# Substitutions in a nanobody against the isomerase mll1393

The target is the uncharacterized isomerase mll1393 from Mesorhizobium japonicum: MQTRNYLLYDVFTTERLAGNPLAVVLDCKGLDTIAMQAIAREFNLSETVFVLPPDNPKHKNRIRIFTPDYEMPFAGHPTVGSAIALAELAGESGAGIFVLEENIGPVRCAVSRHDGAAFAEFDLAKLPEPLQLEADPQAIGAALGLAPHEIGFENHRVAFWSAGVPYVTIPVANLEAAGRIRLDNQAWSELAPRKSEWAFASPYVYCRETVNHESAFHVRMIVPGTPSYEDPATGSAAAAFAGAIMHFDAPTDGISQLWIEQGLEMGRPSRIRLELTVQGGKLASARIGGHAVKVADGKLFI

The starting binder is a nanobody of 121 residues: ELQLVESGGGLVQAGGSLTVSCAASGFTFSRYAMGWSRQAPGKERELVAGISSGGSTYYADTVKGRFTISRDNAKNTLYLQMNSLKPEDTAMYYCAKGDYGRYDYPSFDYWGQGTQVTVSG

Here is the predicted structure of the unmutated complex.
């Protein structure tokens, strides 16, 4: 019988029992891919991380990231949560920078700590790009259970953006409209662009009205399916959304830091920090970051 | 209402060929991935072949090179051409409709009632 220690963290939150949960399995040398996939299925969280020794000894660790059904080359909240978890496990209390090796390549993580609130961030490897979408706001509204006049606010319109994973970014009038959305999978399948050979892009619903004064936007992300799934905090969608912000809000040159609130309606309040560096009216770089907090630890008997 | 109706099954000698087809209704066929699963007596259902809305294909290793999946979007019909059949291919063959859900791989959420394929041997 072999055992592995694991940690449970809630990511994109300073509060336990909120944010996007993450399992971090320690000391995974000697586990094969089939075992890692089975363990990820056992946890049944959005993602489970497996910590391995780095290939380059100057790097912190190698990590592998699994959904219950397949391995991912990279994911936002697993990177943030792993960076914080590994720094805390090592007793590192100050600001630091280290590299996590992921299947996509090395990811440089910046970690800081204040009064029990650990924070990590990383640079986007790919900046958002616009994608073509020929969707009628009336059809979008019908697929979400909203009236056509509830789609859009100010100059913001429905768009399609990707910083690796494409999302349909959908402005809605206010919090009341955002709170009423209900995805009709069949209606959505009639209008949605594809994110891949096998799947439709997910709707990323946002409005300017927010619950927290510190937030720039309130968002919801619903993955189509039977049943559909609402994600508490979606880093890849926030990365795509940076394109919509640049296009519609056109922030001035310099560095802007924005908090995006998510997960409130599904009961796991979360917040993602998006940092935009603008030069000559264009996005030069961006960062995704957030807090994470330890919830539990334990042993797997495998 | 959503329906998948398979046909074309039957008895065939080992080494022979058979085409099964699936008539689909109640959804916009061209927008969904489609596939074939099979279930032999006492065994779990297994994915045999899949085809995306754009025409990309997937085959299980046990049938690769022998089976060909295709679709006719104008007729809302899915096909499986089965060549070089073996007794191990004996199973109930089910048409499957894709769940355009979370994943970048063939995933299905609805199956027809199936058509029996029996390979003598």
């Amino acid at each position: 019988m072999q055992t592995r220690n694991y940690l449970l963290y809630d990511v994109f939150t300073t509060e336990r029992l909120a944010g996007n949960p993450l399992a971090v399995v320690l000391d995974c040398k000697g586990l094969d891919t089939i075992a890692m996939q089975a363990i990820a299925r056992e946890f049944n969280l959005s993602e489970t991380v497996f910590v391995l020794p780095p290939d380059n000894p100057k790097h912190k660790n190698r990590i592998r990231i699994f959904t219950p059904d397949y391995e991912m080359p990279f994911a936002g909240h697993p990177t943030v949560g792993s960076a914080i978890a590994l720094a805390e496990l090592a007793g590192e209390s100050g600001a630091g920078i280290f590299v996590l090796e992921e299947n996509i390549g090395p990811v440089r993580c910046a970690v800081s700590r204040h009064d029990g609130a650990a924070f990590a961030e990383f640079d986007l490897a790919k900046l958002p790009e616009p994608l073509q979408l020929e969707a009628d706001p009336q059809a979008i509204g019908a697929a979400l259970g909203l009236a056509p006049h509830e789609i859009g606010f100010e100059n913001h319109r429905v768009a399609f953006w990707s910083a690796g994973v494409p999302y349909v970014t959908i402005p809605v009038a206010n919090l009341e409209a955002a709170g009423r959305i209900r995805l009709d999978n069949q209606a959505w399948s009639e209008l949605a662009p594809r994110k891949s050979e096998w799947a439709f892009a997910s709707p990323y619903v946002y409005c300017r009205e927010t619950v927290n004064h510190e937030s720039a936007f309130h968002v919801r992300m619903i993955v189509p399916g039977t049943p559909s799934y609402e994600d508490p905090a979606t880093g890849s969608a926030a990365a795509a959304f940076a394109g919509a912000i640049m296009h519609f809000d056109a922030p001035t040159d310099g560095i802007s830091q924005l908090w995006i609130e998510q997960g409130l309606e599904m009961g796991r309040p979360s917040r993602i920090r998006l940092e935009l560096t603008v030069q000559g009216g264009k996005l030069a770089s961006a960062r995704i970051g957030g807090h994470a907090v330890k919830v539990a630890d334990g042993k797997l008997f495998i | 209402e959503l329906q998948l109706v398979e046909s074309g099954g039957g008895l065939v000698q080992a080494g022979g060929s058979l085409t099964v087809s699936c008539a689909a209704s109640g959804f916009t066929f061209s927008r969904y991935a489609m596939g074939w699963s099979r279930q032999a007596p006492g065994k779990e259902r297994e994915l045999v072949a899949g085809i995306s809305s754009g025409g990309s294909t997937y085959y299980a290793d046990t049938v690769k090179g022998r089976f060909t999946i295709s679709r006719d979007n104008a007729k809302n019909t899915l096909y499986l051409q089965m060549n070089s059949l073996k007794p191990e291919d004996t199973a109930m063959y089910y048409c499957a409709k894709g769940d355009y859900g979370r994943y970048d791989y063939p995933s299905f959420d609805y199956w027809g009632q199936g058509t029996q394929v029996t390979v003598s041997g």

Residues are numbered sequentially along each chain, not by an antibody scheme. The site is mostly loops, with a helical edge bearing Ser189 and Glu190. The binder's CDR1 meets that edge, CDR2 lies by target Arg194, Glu197 and Trp198, and CDR3 reaches target Asp69, Tyr70, Ser196 and the loop from Val223 to Pro227. None of these binders was made or assayed, so every structure and outcome is a prediction.

1. Binder Arg102, in CDR3, rests against target Val223 and hydrogen-bonds to the Pro227 backbone. Would swapping the starting design for the R102F variant improve our binder? No, the prediction is a setback. Phenylalanine keeps the Val223 contact but cannot donate the hydrogen bond, and binder Tyr58 leaves target Trp198. These losses may outweigh the contacts gained elsewhere, and the start remains our working design.

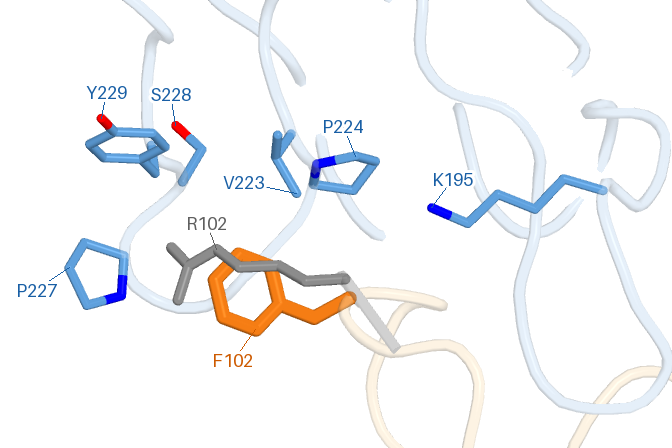
R102F is shown near target Val223, Pro224 and Pro227, with the old side chain gray, the new one orange and target residues blue. Only one of the repeated predictions is pictured each time, with dashes for its possible hydrogen bonds; the text counts only contacts that most of the models share.

2. Binder Gly26, in CDR1, grazes target Gln186, while Arg102 holds Val223 and Pro227. How would you summarise the consequence of G26L with R102F? Predicted binding is greatly reduced, and neither is kept. Phe102 lies along target Val223, Pro224 and Gly225, Leu26 finds no lasting partner, and binder Arg31, Tyr58 and Tyr105 lose contacts with aromatic target residues. The drop exceeds that of R102F alone, suggesting that CDR1 needs glycine's backbone freedom or small size.

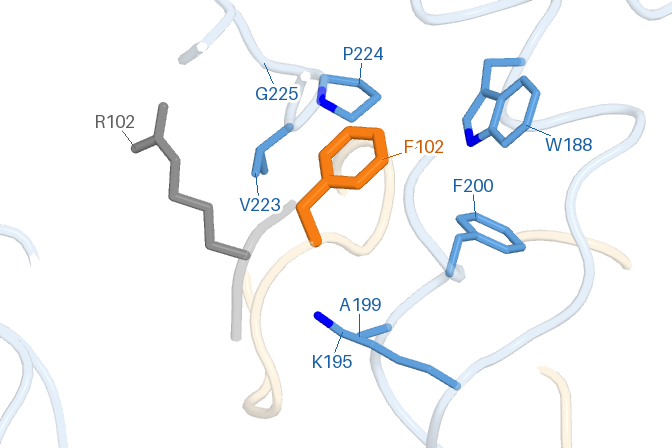
R102F is shown with target Phe200, Val223, Pro224 and Gly225.

3. Binder Lys97 and Gly98, at the base of CDR3, have no stable hold on the target. Is K97R with G98Q enhancing, neutral or detrimental? It is predicted to be enhancing, and this becomes the working design. Gln98 hydrogen-bonds to the backbone of target Trp198, while Arg97 stays out of steady contact. Binder Asp99 and Tyr110 gain hydrogen bonds to target Thr226, so the loop may be better seated, though we cannot credit either substitution alone.

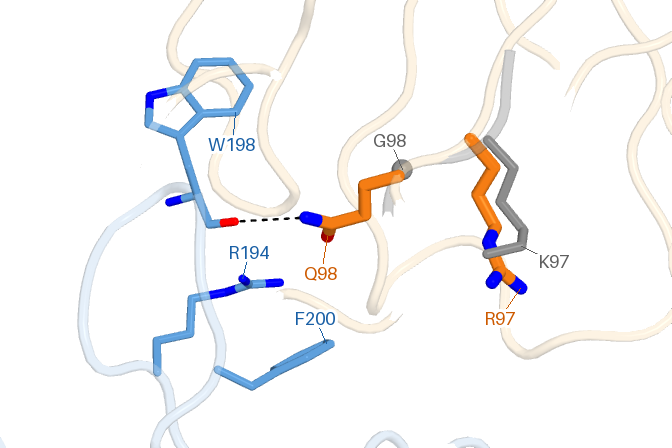
G98Q and K97R are shown with target Arg194, Trp198 and Phe200.

4. Binder Gln98 now bonds to target Trp198, Phe108 brushes that same residue, and Ser107 has no regular partner. Do the CDR3 substitutions Q98D, S107K and F108Y give better affinity than the working design has? No, computed affinity is about equal, and we leave them behind. Lys107 forms a salt bridge with target Asp69, while Asp98 and Tyr108 only skim Trp198. The gains may be cancelled by lost hydrogen bonds, including those from binder positions 98 and 102.

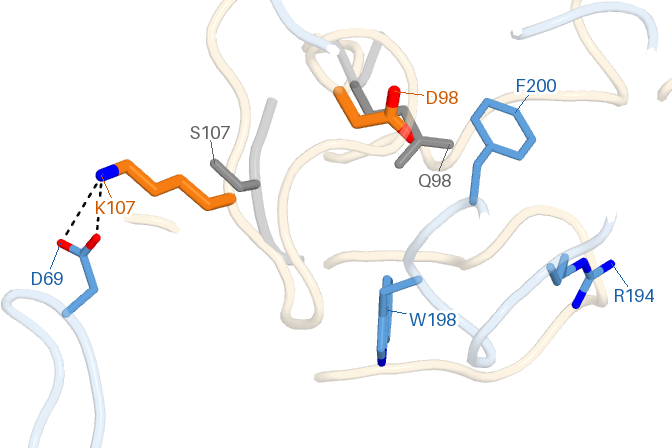
Q98D and S107K are shown with target Asp69, Arg194 and Trp198.

5. Binder Asp99 sits against target Gly225 and Thr226, hydrogen-bonding to the threonine's backbone and side chain. What affinity change is expected for D99S? None to speak of, so Asp99 stays. Serine lets go of that loop, and binder Tyr110 loses its Thr226 bond. New hydrogen bonds from binder Gln98 to target Arg194 and from binder Tyr103 to target Asp69 may compensate.

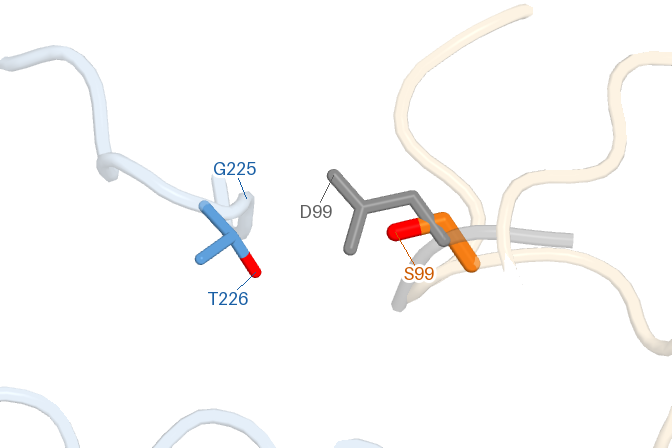
D99S is shown beside target Gly225 and Thr226.

6. Binder Gln98 still hydrogen-bonds to the backbone of target Trp198. What happens to binding if we go with Q98S? It is predicted to improve, and Ser98 joins the working design. Serine makes no persistent target contact and nothing is gained elsewhere, so the contacts do not explain this result.

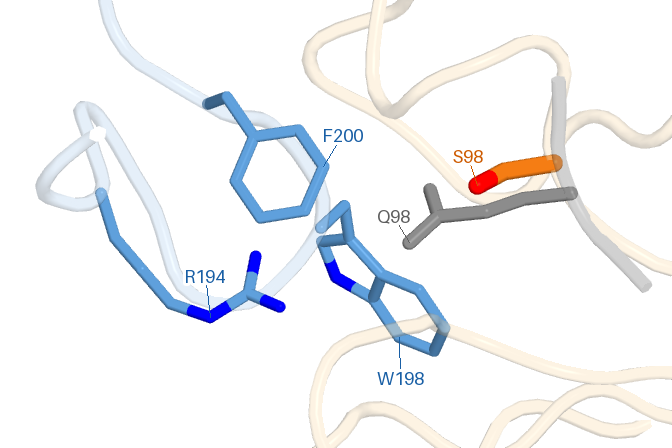
Q98S is shown with target Arg194, Trp198 and Phe200.

7. Binder Tyr58, in CDR2, only grazes target Trp198, and Ser98 and Ser107 lack steady partners. Would trading the working design for the Y58W, S98D and S107K variant be an improvement? No, it is modelled as a lateral change and is not adopted. Trp58 and Asp98 hardly reach Trp198, so the larger ring seems to add little packing. Lys107 pairs with target Asp69 and CDR2 gains hydrogen bonds to target Glu197, without evident benefit.

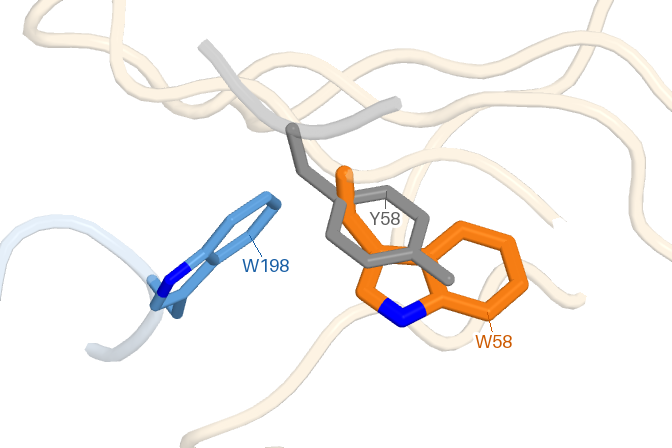
Y58W is shown beside target Trp198.

8. Binder Thr28, in CDR1, hydrogen-bonds to target Glu190, while Ser98 and Ser107 remain unengaged. How would you sum up T28R with S98D and S107K? Predicted binding is essentially unaltered, and the working design stands. Arg28 makes a salt bridge with Glu190 and bonds to its backbone, Lys107 pairs with target Asp69, and Asp98 brushes target Trp198. Binder Arg31 loses its packing against Glu190, so one arginine may simply displace the other.

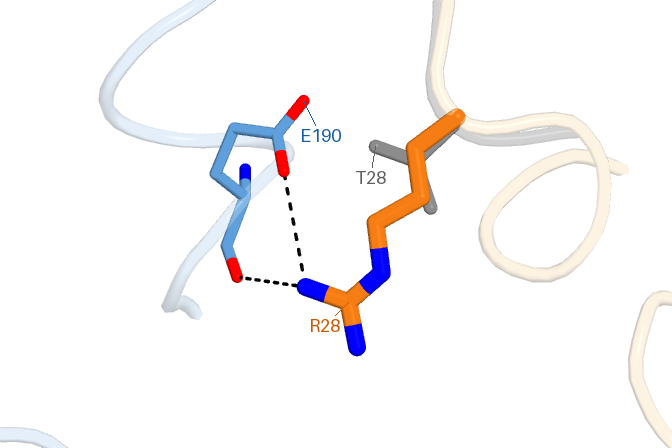
T28R is shown beside target Glu190.

9. Binder Asp104, in CDR3, leans on target Lys195 and hydrogen-bonds to Ser196, whereas binder Ser98 has no firm contact. Would you class S98D with D104N as enhancing, neutral or detrimental? The prediction is neutral, and neither is retained. Asn104 keeps the Ser196 bond and trades Lys195 for target Tyr70, while Asp98 skims target Arg194 and Trp198. That hydrogen bond apparently needs a polar group but no charge.

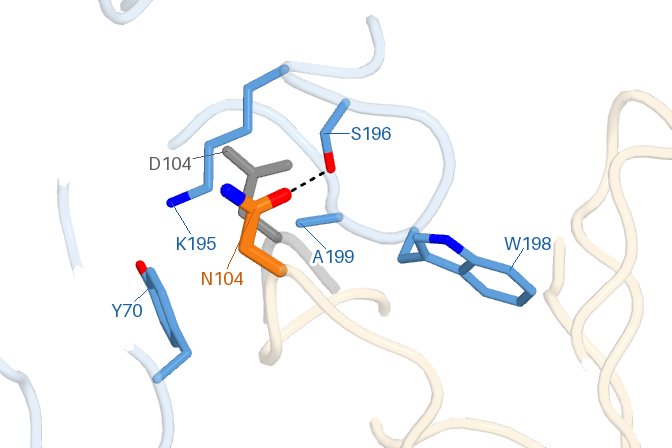
D104N is shown with target Tyr70, Lys195 and Ser196.

10. Binder Ala33, in CDR1, lies against target Trp198, with Ser98 and Ser107 still free of lasting contact. Do A33S, S98D and S107K give better affinity than the working design has? Yes, predicted affinity is slightly better, and all three are carried forward. Ser33 stays against Trp198, Asp98 lightly touches target Arg194 and Trp198, and Lys107 has no steady salt bridge this time. Binder Arg31 loses its packing against target Glu190. The contacts offer no clear reason for the small gain.

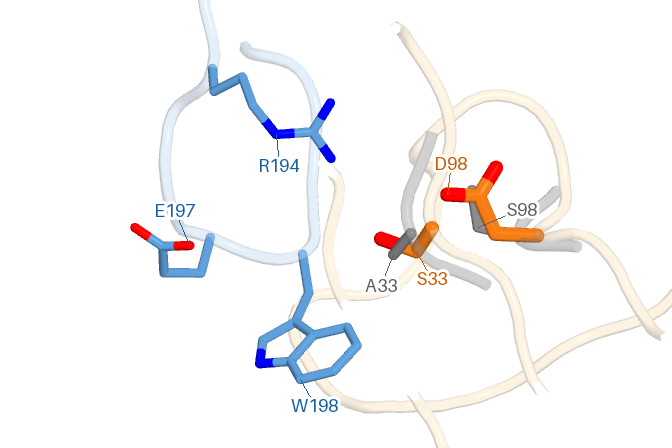
A33S and S98D are shown with target Arg194, Glu197 and Trp198.

11. Binder Ser30, in CDR1, has no regular partner, while Asp99 grips target Gly225 and Thr226. What is the expected affinity change for S30N with D99N? There is hardly any, and we keep the working design. Asn30 also stays unengaged. Asn99 preserves the Gly225 contact and the bond to the Thr226 backbone but loses the bond to its side chain. Added packing by binder Thr28, Tyr100 and Asp104 may make up the difference.

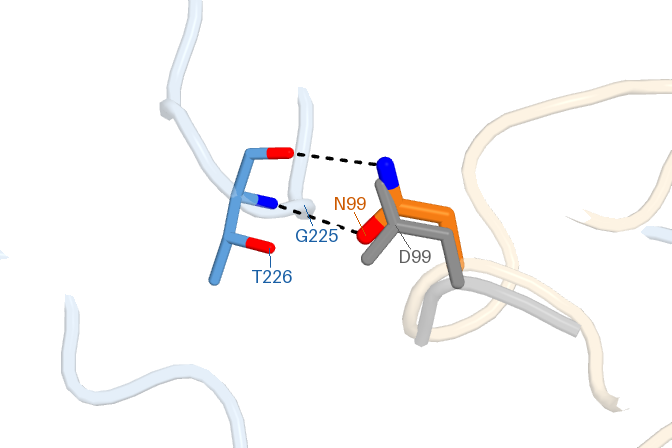
D99N is shown beside target Gly225 and Thr226.

12. Binder Phe27, in CDR1, makes no stable target contact, Ser33 meets target Trp198, and Asp99 holds target Gly225 and Thr226. What happens with F27Y, S33A and D99N? Modelled binding is roughly unchanged, and the variant is set aside. Tyr27 finds no partner, Ala33 rests on Trp198, and Asn99 again keeps only the backbone bond to Thr226, alongside its Gly225 contact. The hydroxyl at position 33 seems dispensable, at least in this combination.

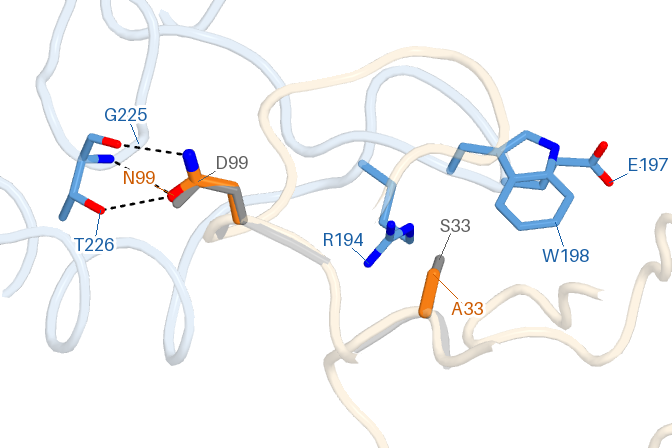
D99N and S33A are shown with target Trp198, Gly225 and Thr226.

13. Binder Ser33 touches target Trp198, and Arg102 now lies on target Gly225 while bonding to the Pro227 backbone. Would switching to S33A with R102K improve our binder? No, it is a slight predicted setback and is dropped. Both packing contacts survive, but Lys102 lacks the Pro227 bond. Since Ala33 was tolerated in the previous variant, losing arginine's longer reach and guanidinium group is the likelier cause, though it is not isolated here.

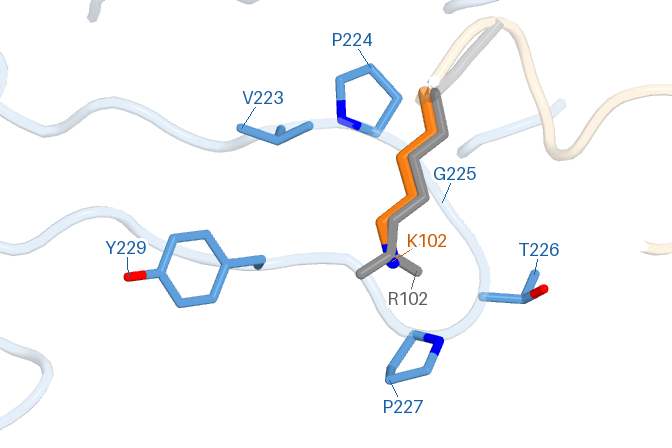
R102K is shown with target Val223, Gly225 and Pro227.

14. Binder Lys107 has no consistent target partner in the working design. How would you summarise the consequence of K107R? Computed binding is about the same, so lysine stays. Arg107 forms a salt bridge with target Asp69, and binder Arg102 and Asp104 add packing. As with lysine earlier, the charge pair may repay little more than the cost of shedding water.

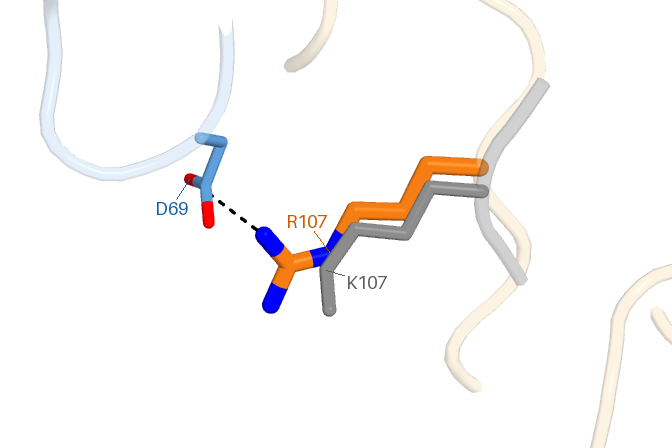
K107R is shown beside target Asp69.

The best design overall is variant 10, which differs from the start by A33S, K97R, G98D and S107K and is predicted to bind far better, with a confidently modelled interface: ELQLVESGGGLVQAGGSLTVSCAASGFTFSRYSMGWSRQAPGKERELVAGISSGGSTYYADTVKGRFTISRDNAKNTLYLQMNSLKPEDTAMYYCARDDYGRYDYPKFDYWGQGTQVTVSG

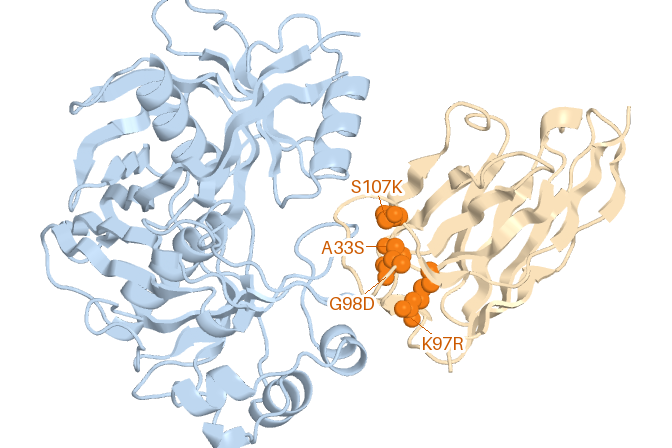
The whole final complex is shown with the target pale blue, the binder pale orange and the side chains that differ from the start as orange spheres.

What, then, does this target want? The predictions favor arginine at binder position 102, where it can lie along the target loop and donate a hydrogen bond to the Pro227 backbone. Binder Asp99, Tyr100 and Tyr110 gather around target Thr226, although position 99 tolerates serine or asparagine. Target Trp198 is met by compact binder side chains: serine or alanine at 33, Ser52 and Pro106. At the base of CDR3, the favored designs carry Arg97 with a short polar residue, serine or aspartate, at 98.

Elsewhere, binder Thr28 and Asp104 supply hydrogen bonds that arginine and asparagine, respectively, can also provide. Binder Arg31 and Tyr32 hold the helical edge, Ser53 and Ser56 bond to target Arg194 and Glu197, Gly101 pairs with the backbone of target Phe200, and Tyr105 covers target Asp69 and Tyr70. These six were never varied, so their preferences are unknown.

The predictions argue against phenylalanine at 102, especially alongside leucine at 26, and more tentatively against lysine at 102. They offer little reward for extra salt bridges to target Asp69 or Glu190, so a new contact alone is no reason to keep a substitution.